Biochemist: The target is a Chloroflexia bacterium protein annotated as an antibiotic biosynthesis monooxygenase, and the binder is a nanobody.

Target sequence: MYVRIVRGQPQPEQAEELARRWKEYAAPRLNSAPGFRHGYLSVERTTNRVAGVTVWDNKPGEAVDQTMREFGQQVQDIIAVPPVIEDYEVLAEA

Starting nanobody: DVQLVESGGGLVQAGGSLRLSCAASGFTFSNYIMYWGRQAPGKGREWVSGIQGLNGIAAYASSVKGRFTISRDNAKNTLYLQMNNLKPEDTALYYCVKPLPGVLMGDVPPEELGYWGQGTQVTVSS

The two are predicted to dock like this:
């Protein structure tokens, strides 16, 4: 089981718009992807930083990466810096 | 060892164009954000543009937005910067940068972002 964490910085005042586009575009495609379990897009309000956290049965592959590329194009105009993407193997679950 | 080799710099008249290239080796290129940085004479280092390897999200410094386009070819381990409508203030040594893992642009000074290549000189005459 794997967790993908995407850390990013939207343009000022664009965190809610990013979440709206994530819910409209990314979430349905994630929910249809084999092995997808859960996903959240979260914000830290002091810094306006966002974290997308998704949980998978297996390490995300090309089909998931293609979805991310397509979502990237949909949100290109409201992102301030290139996001960091990290994949972690789950060692323990509560 | 990480190696970053920049090329494509030169002398160009204001309003002109150049395309920079960076050949990368010694790491899995597609897994990393890549940046272009620059250093003008007598100035500190500044970031210019960056691009995410997996999703292709690009970002630009305000001084170059709309004029410069970053791109990458992950199959060739190559980073590009298309520079259009060049201005004398764009004169600088341009560097390819491999960031430290997990570092977002803006969290550290540019010189601490990661590993910087040798640079390629761009000189814009008026």
């Amino acid at each position: 089981m794997y967790v993908r964490i995407v850390r990013g910085q939207p343009q000022p005042e664009q965190a809610e718009e990013l979440a709206r586009r994530w819910k409209e575009y990314a979430a349905p495609r994630l929910n249809s992807a084999p092995g997808f379990r859960h996903g959240y897009l979260s914000v830290e309000r002091t810094t306006n930083r966002v974290a997308g956290v998704t949980v998978w049965d297996n390490k995300p592959g090309e089909a998931v990466d293609q979805t991310m590329r397509e979502f990237g194009q949909q949100v290109q105009d409201i992102i301030a810096v290139p996001p960091v993407i990290e994949d972690y193997e789950v060692l323990a679950e509560a | 060892d990480v190696q970053l080799v920049e090329s494509g710099g030169g002398l160009v008249q204001a309003g002109g164009s150049l395309r920079l290239s960076c050949a990368a080796s010694g790491f899995t290129f597609s897994n990393y954000i890549m940046y272009w940085g620059r250093q003008a004479p007598g100035k500190g280092r500044e970031w210019v543009s960056g691009i995410q390897g997996l999703n292709g999200i690009a970002a630009y410094a305000s001084s170059v937005k709309g004029r410069f386009t970053i791109s990458r070819d992950n199959a060739k381990n190559t980073l590009y910067l298309q520079m259009n409508n060049l201005k004398p203030e764009d004169t600088a040594l341009y560097y390819c940068v491999k960031p430290l893992p997990g570092v977002l642009m803006g969290d550290v000074p540019p010189e601490e972002l990661g590993y910087w290549g040798q640079g390629t000189q761009v000189t814009v005459s008026s």

What does the site look like?

Structural biologist: Numbering each chain sequentially, the nanobody's CDR1 and CDR2 meet a hydrophobic target stretch from Val81 to Ile85. CDR2 also reaches the target helix bearing Met68, while CDR3 meets the target's Arg7 and Arg49. All structures and binding effects here are computed, not measured.

Biochemist: The starting nanobody is our baseline. What does the first trial, A58T+L104I, do?

Structural biologist: Computed binding is about level, so the baseline stays. In CDR2, Thr58 adds a hydrogen bond to the target's Gln76. In CDR3, Ile104 keeps the target's Arg7, Arg49 and Val84 but loses Val81 and Pro83. Gain and loss may cancel.

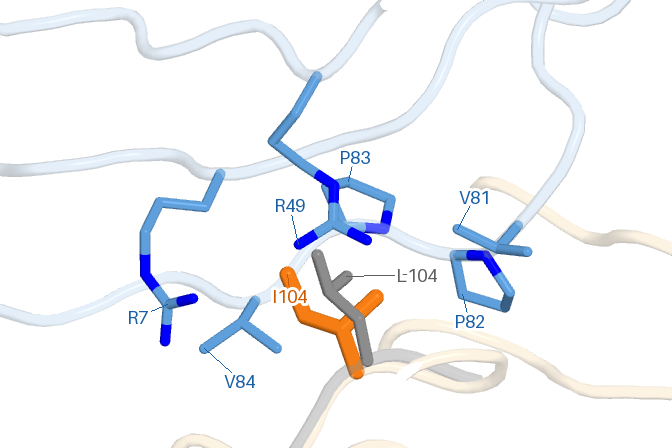
L104I beside target Arg7, Arg49 and Val81 to Val84, with the old side chain gray, the new one orange and the target blue. Dashes in these pictures mark polar contacts in a single prediction; the text goes by what most predictions agree on, which may be fewer bonds.

Biochemist: And A58L+L104V, at the same positions?

Structural biologist: Again the score barely moves, and neither is kept. Leu58 rests against the target's Gln76, while the shorter Val104 reaches only Arg49 and Val84. Both positions seem to tolerate some variation.

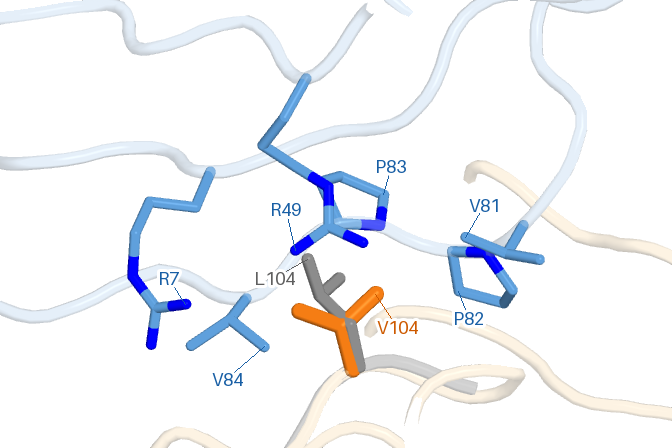
L104V with target Arg7, Arg49 and Val81 to Val84.

Biochemist: What about L54Q in CDR2?

Structural biologist: It is predicted to bind worse and is dropped. Leu54 lies against the target's Ile85, whereas Gln54 only grazes Arg69. The binder's Gln52 also loses its hydrogen bond to the target's Pro83 backbone. A polar amide probably replaces that hydrophobic contact poorly.

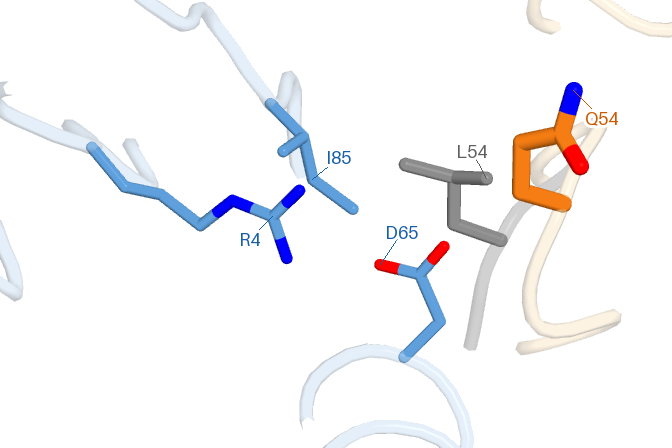
L54Q with target Arg4, Asp65 and Ile85.

Biochemist: How does N55S+I57V fare?

Structural biologist: Computed binding is essentially unchanged, as is the baseline. Ser55 loosens Asn55's contact with the target's Met68, but Val57 covers Gly72, Ile79 and Pro83 as isoleucine does. The binder's Gln52 hydrogen bond disappears here too, so that bond looks dispensable.

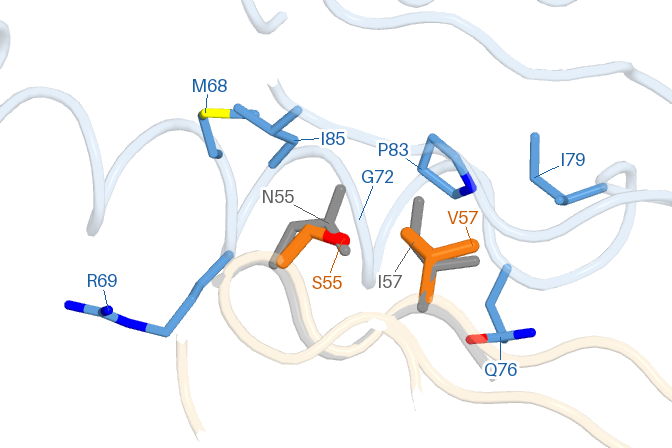
N55S+I57V with target Met68, Gly72, Ile79 and Pro83.

Biochemist: And M105Q in CDR3?

Structural biologist: Computed binding goes up, making this the baseline. Gln105 actually has less contact with the target's Val81 than methionine does. Elsewhere, the backbone of the binder's Leu54 gains a hydrogen bond to the target's Arg69, so the benefit may be indirect.

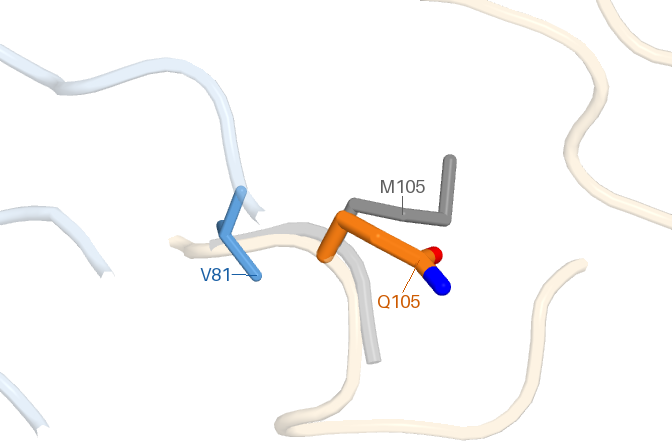
M105Q with target Val81.

Biochemist: What does N55W do?

Structural biologist: It is superior by the score and is carried forward. In this baseline Asn55 only brushes the target. Trp55 packs against the target's Val6, Asp65, Met68, Arg69 and Ile85, and hydrogen-bonds to Asp65. The broad indole, with its NH donor, seems to bridge helix and strands, outweighing the loss of the binder's Gln52 hydrogen bond.

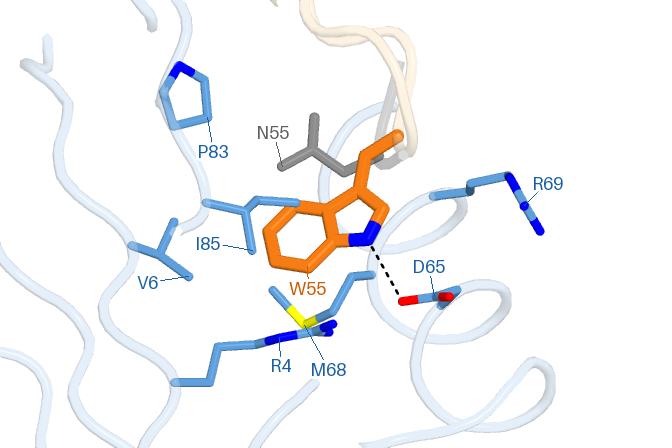
N55W with target Val6, Asp65, Met68, Arg69 and Ile85.

Biochemist: Next, Q52W+A59L in CDR2?

Structural biologist: Computed binding goes down sharply, and the pair is rejected. In the baseline, Gln52 touches the target's Pro83 and Ile85, and Ala59 sits against Ile79 to Pro82. The variant cannot be placed reliably on the target. Crowding is plausible, but either mutation could be responsible.

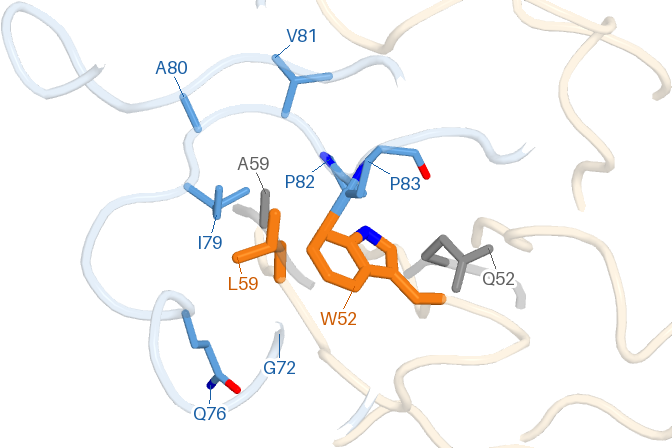
Q52W+A59L with target Ile79 to Pro83.

Biochemist: What about I33E in CDR1?

Structural biologist: It is predicted to bind about equally well, so the baseline stands. Ile33 contacts the target's Pro82 and Val84, while Glu33 just skims Pro83 and Val84. The binder's framework Trp47 gains contact with Pro82, perhaps compensating.

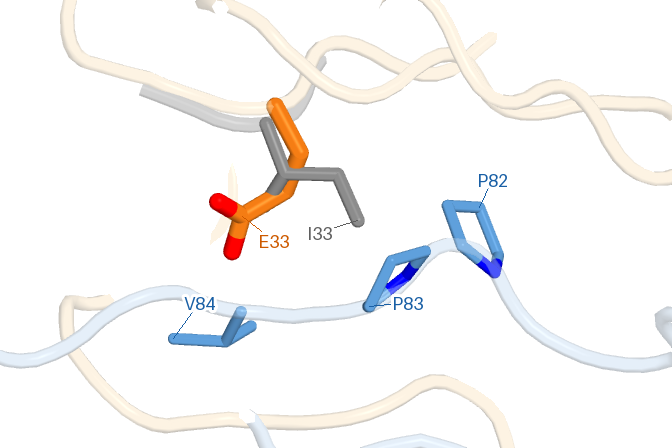
I33E with target Pro82, Pro83 and Val84.

Biochemist: And W55N+E111D?

Structural biologist: That is far inferior by the score and is discarded. Asn55 retains only the target's Met68, giving up the wider packing and the Asp65 hydrogen bond. Binder position 111 has no lasting target contact either way. Given N55W's effect alone, losing the indole is the likely main cause, though E111D may contribute.

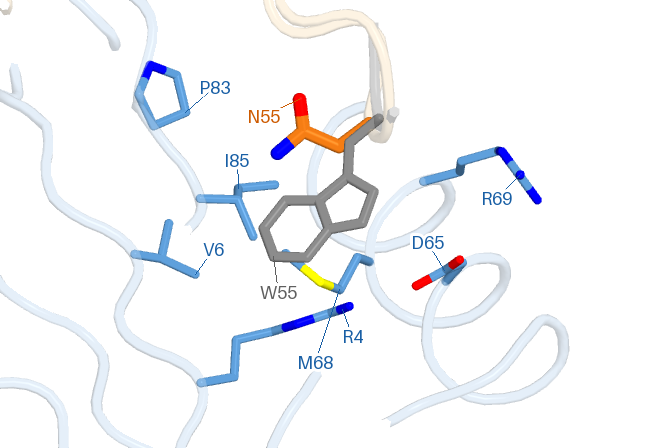
W55N with target Val6, Asp65, Met68, Arg69 and Ile85.

Biochemist: How about Y32A+Q105P?

Structural biologist: The pair is predicted to bind better, and both enter the baseline. Pro105 keeps the backbone hydrogen bond that Gln105 makes to the target's Arg49 and adds packing on Val81. Its ring may also steady CDR3. Neither residue at binder position 32 touches the target steadily, but the credit cannot be divided.

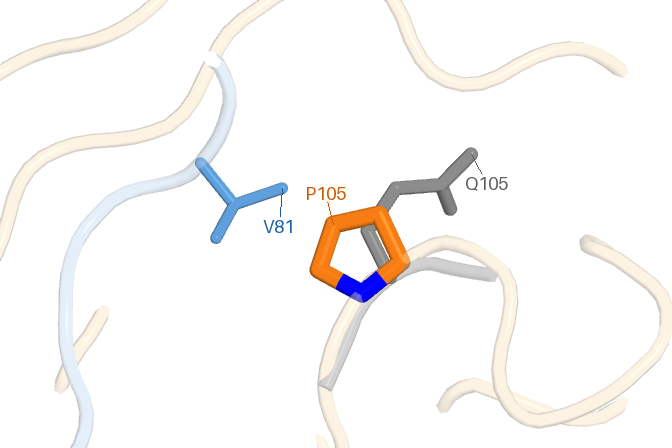
Q105P with target Val81.

Biochemist: What happens with Y35R?

Structural biologist: Computed binding goes down a long way, so Tyr35 stays. The tyrosine lightly touches the target's Pro82. Arg35 makes no stable target contact, and the binder's Trp47 loses Pro82 as well. A charge may be poorly accommodated beside this nonpolar patch.

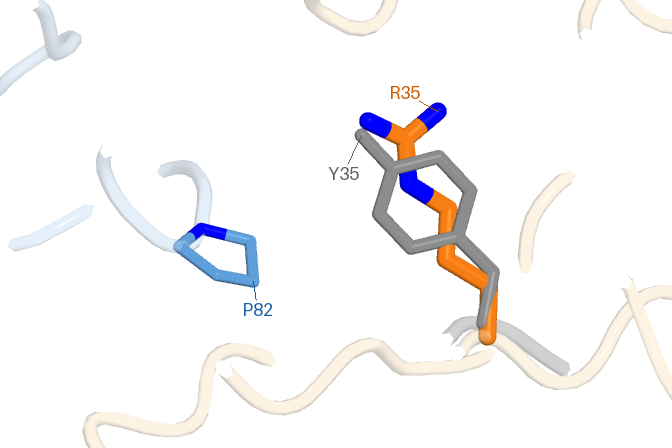
Y35R with target Pro82.

Biochemist: And G106P+P110L in CDR3?

Structural biologist: This is inferior by the score and is not kept. Gly106 grazes the target's Arg49, whereas Pro106 meets Gln9. Position 110 stays clear of the target. The binder's Lys65 loses a hydrogen bond to the target's Asp77 backbone. Moving a proline could reshape the loop, though the contacts don't establish that.

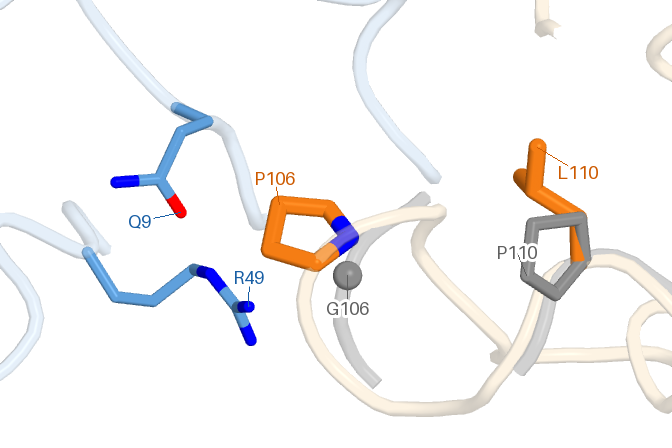
G106P+P110L with target Gln9 and Arg49.

Biochemist: What does L54F do?

Structural biologist: It is predicted to bind worse, so Leu54 remains. Phe54 keeps contact with the target's Asp65 but loses Ile85 and the backbone hydrogen bond to Arg69. Glutamine loses Ile85 too, suggesting that leucine's shape matters as well as its hydrophobicity.

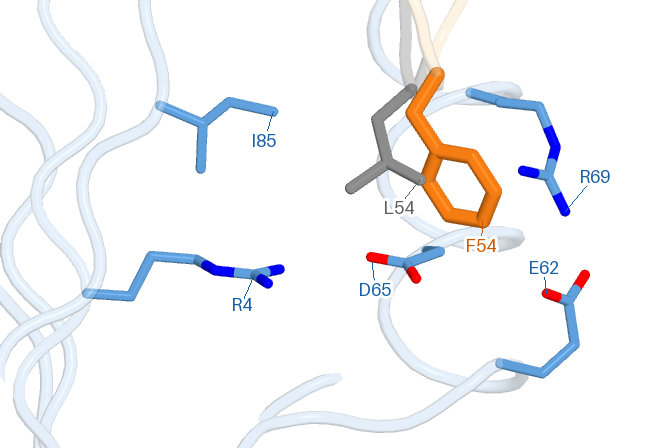
L54F with target Asp65, Arg69 and Ile85.

Biochemist: And Q52E+P99G?

Structural biologist: Computed binding goes up, and this becomes the baseline. Glu52 adds the target's Ile85 to Gln52's contact with Pro83, without forming a salt bridge. Position 99 has no steady target contact, although glycine might let CDR3 settle differently, and the binder's Leu104 does gain Pro83. Neither mutation is tested alone.

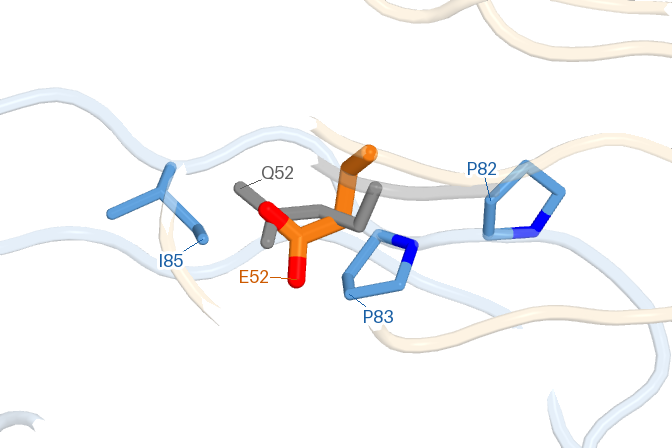
Q52E with target Pro82, Pro83 and Ile85.

Biochemist: What about G50R in CDR2?

Structural biologist: It is predicted to bind far worse and is rejected. Gly50 lies just within reach of the target's Pro82, and with arginine no trustworthy arrangement of the complex emerges. There is probably no room for a long, charged side chain.

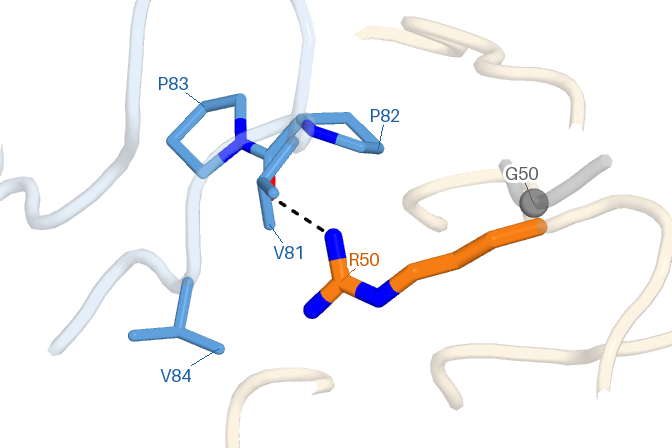
G50R with target Val81 to Val84.

Biochemist: And G50I+G106L?

Structural biologist: Computed binding goes down steeply, so both glycines stay. Ile50 presses on the target's Pro82, and Leu106 reaches Gln9 and Val81. Meanwhile the binder's Ile33, Tyr35 and Glu52 lose the target's Val84, Pro82 and Ile85, respectively. Bulk at 50 may displace its neighbors, though G106L could share the blame.

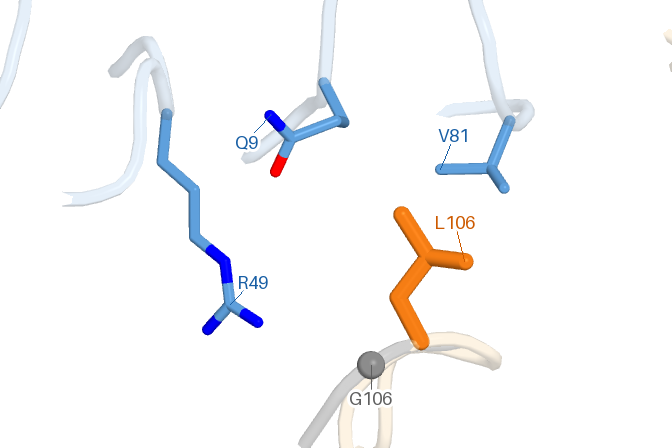
G106L with target Gln9, Arg49 and Val81.

Biochemist: How does W55F+G106I compare?

Structural biologist: It is inferior by the score, leaving the baseline in place. Phe55 keeps much of tryptophan's packing but loses the target's Arg4 and Val6, and cannot hydrogen-bond to Asp65. Ile106 contacts the target's Gln9 and Arg49, while the binder's Leu104 loses Arg49. Either change could be costly.

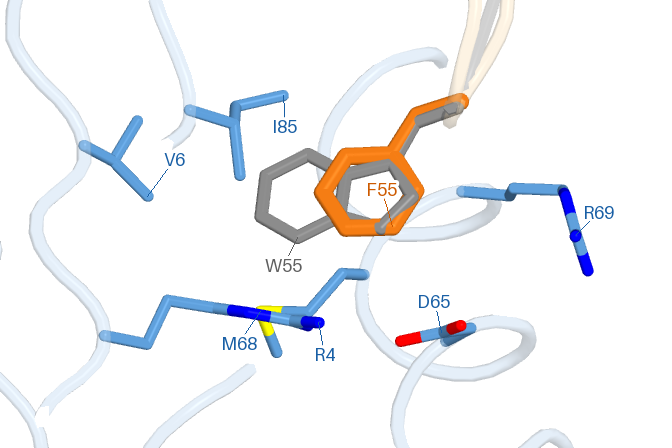
W55F with target Arg4, Val6, Asp65, Met68 and Ile85.

Biochemist: What about I33A+L104Y?

Structural biologist: Computed binding goes down, and neither is retained. Ala33 loses the target's Val84. Tyr104 gains Gly8, Val81 and a hydrogen bond to the target's Arg7 backbone, but loses Pro83, and the binder's Gly102 loses its own bond to Arg7. Since I33E is tolerated, I suspect the tyrosine, though the pair cannot prove it.

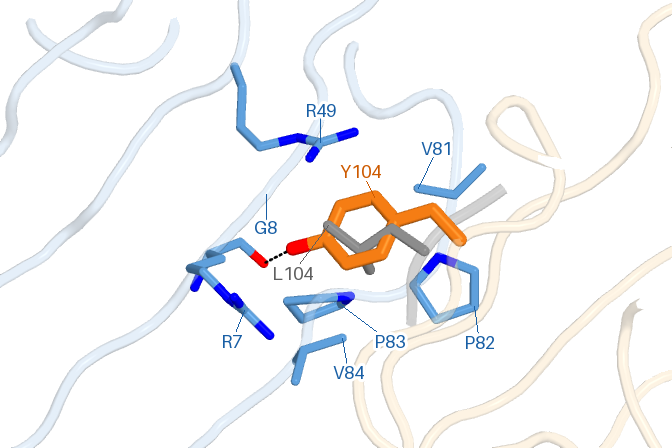
L104Y with target Arg7, Gly8, Arg49 and Val81 to Val84.

Biochemist: And A58Y?

Structural biologist: The score is about the same, so the baseline holds. Ala58 grazes the target's Ile79, while Tyr58 packs against Gln76 and hydrogen-bonds to it through the backbone. The binder's Lys65 loses its bond to the target's Asp77. As with threonine and leucine, extra Gln76 contact brings no evident net gain.

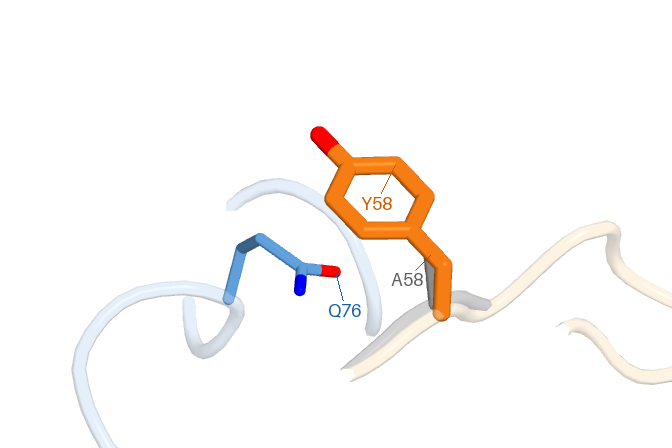
A58Y with target Gln76.

Biochemist: Which design is best overall?

Structural biologist: The one carrying Y32A+Q52E+N55W+P99G+M105P. It is predicted to bind far better than the start, with a confidently modelled interface.

Final nanobody: DVQLVESGGGLVQAGGSLRLSCAASGFTFSNAIMYWGRQAPGKGREWVSGIEGLWGIAAYASSVKGRFTISRDNAKNTLYLQMNNLKPEDTALYYCVKGLPGVLPGDVPPEELGYWGQGTQVTVSS

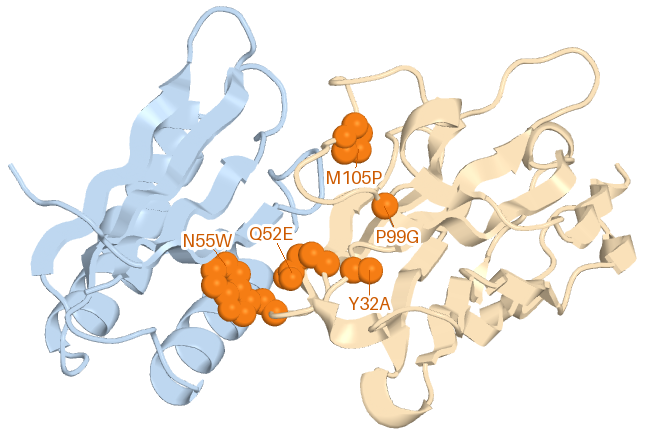
The final complex, with the target pale blue, the binder pale orange and side chains that differ from the start as orange spheres.

Biochemist: So what does this target want from a binder?

Structural biologist: The predictions favor tryptophan at binder position 55, spanning the target's helix and strands and hydrogen-bonding to Asp65, with leucine at 54 against the target's Ile85. The binder's Tyr35, Trp47, Ile57 and small Ala59 cover the target's Val81 to Pro83.

In CDR3, they favor an aliphatic residue at 104 and proline at 105, with Gly102 hydrogen-bonding to the target's Arg7 and Asp107 forming a salt bridge with Arg49. Pro105 and Glu52 are supported only together with their partner mutations, Y32A and P99G. Binder positions 33 and 58 look more forgiving.

They disfavor arginine at 35 or 50, glutamine or phenylalanine at 54, and probably added bulk near the target's Pro82. Every replacement of the binder's Gly106 also loses ground, though always alongside another mutation, so keeping glycine at both 50 and 106 is the cautious choice.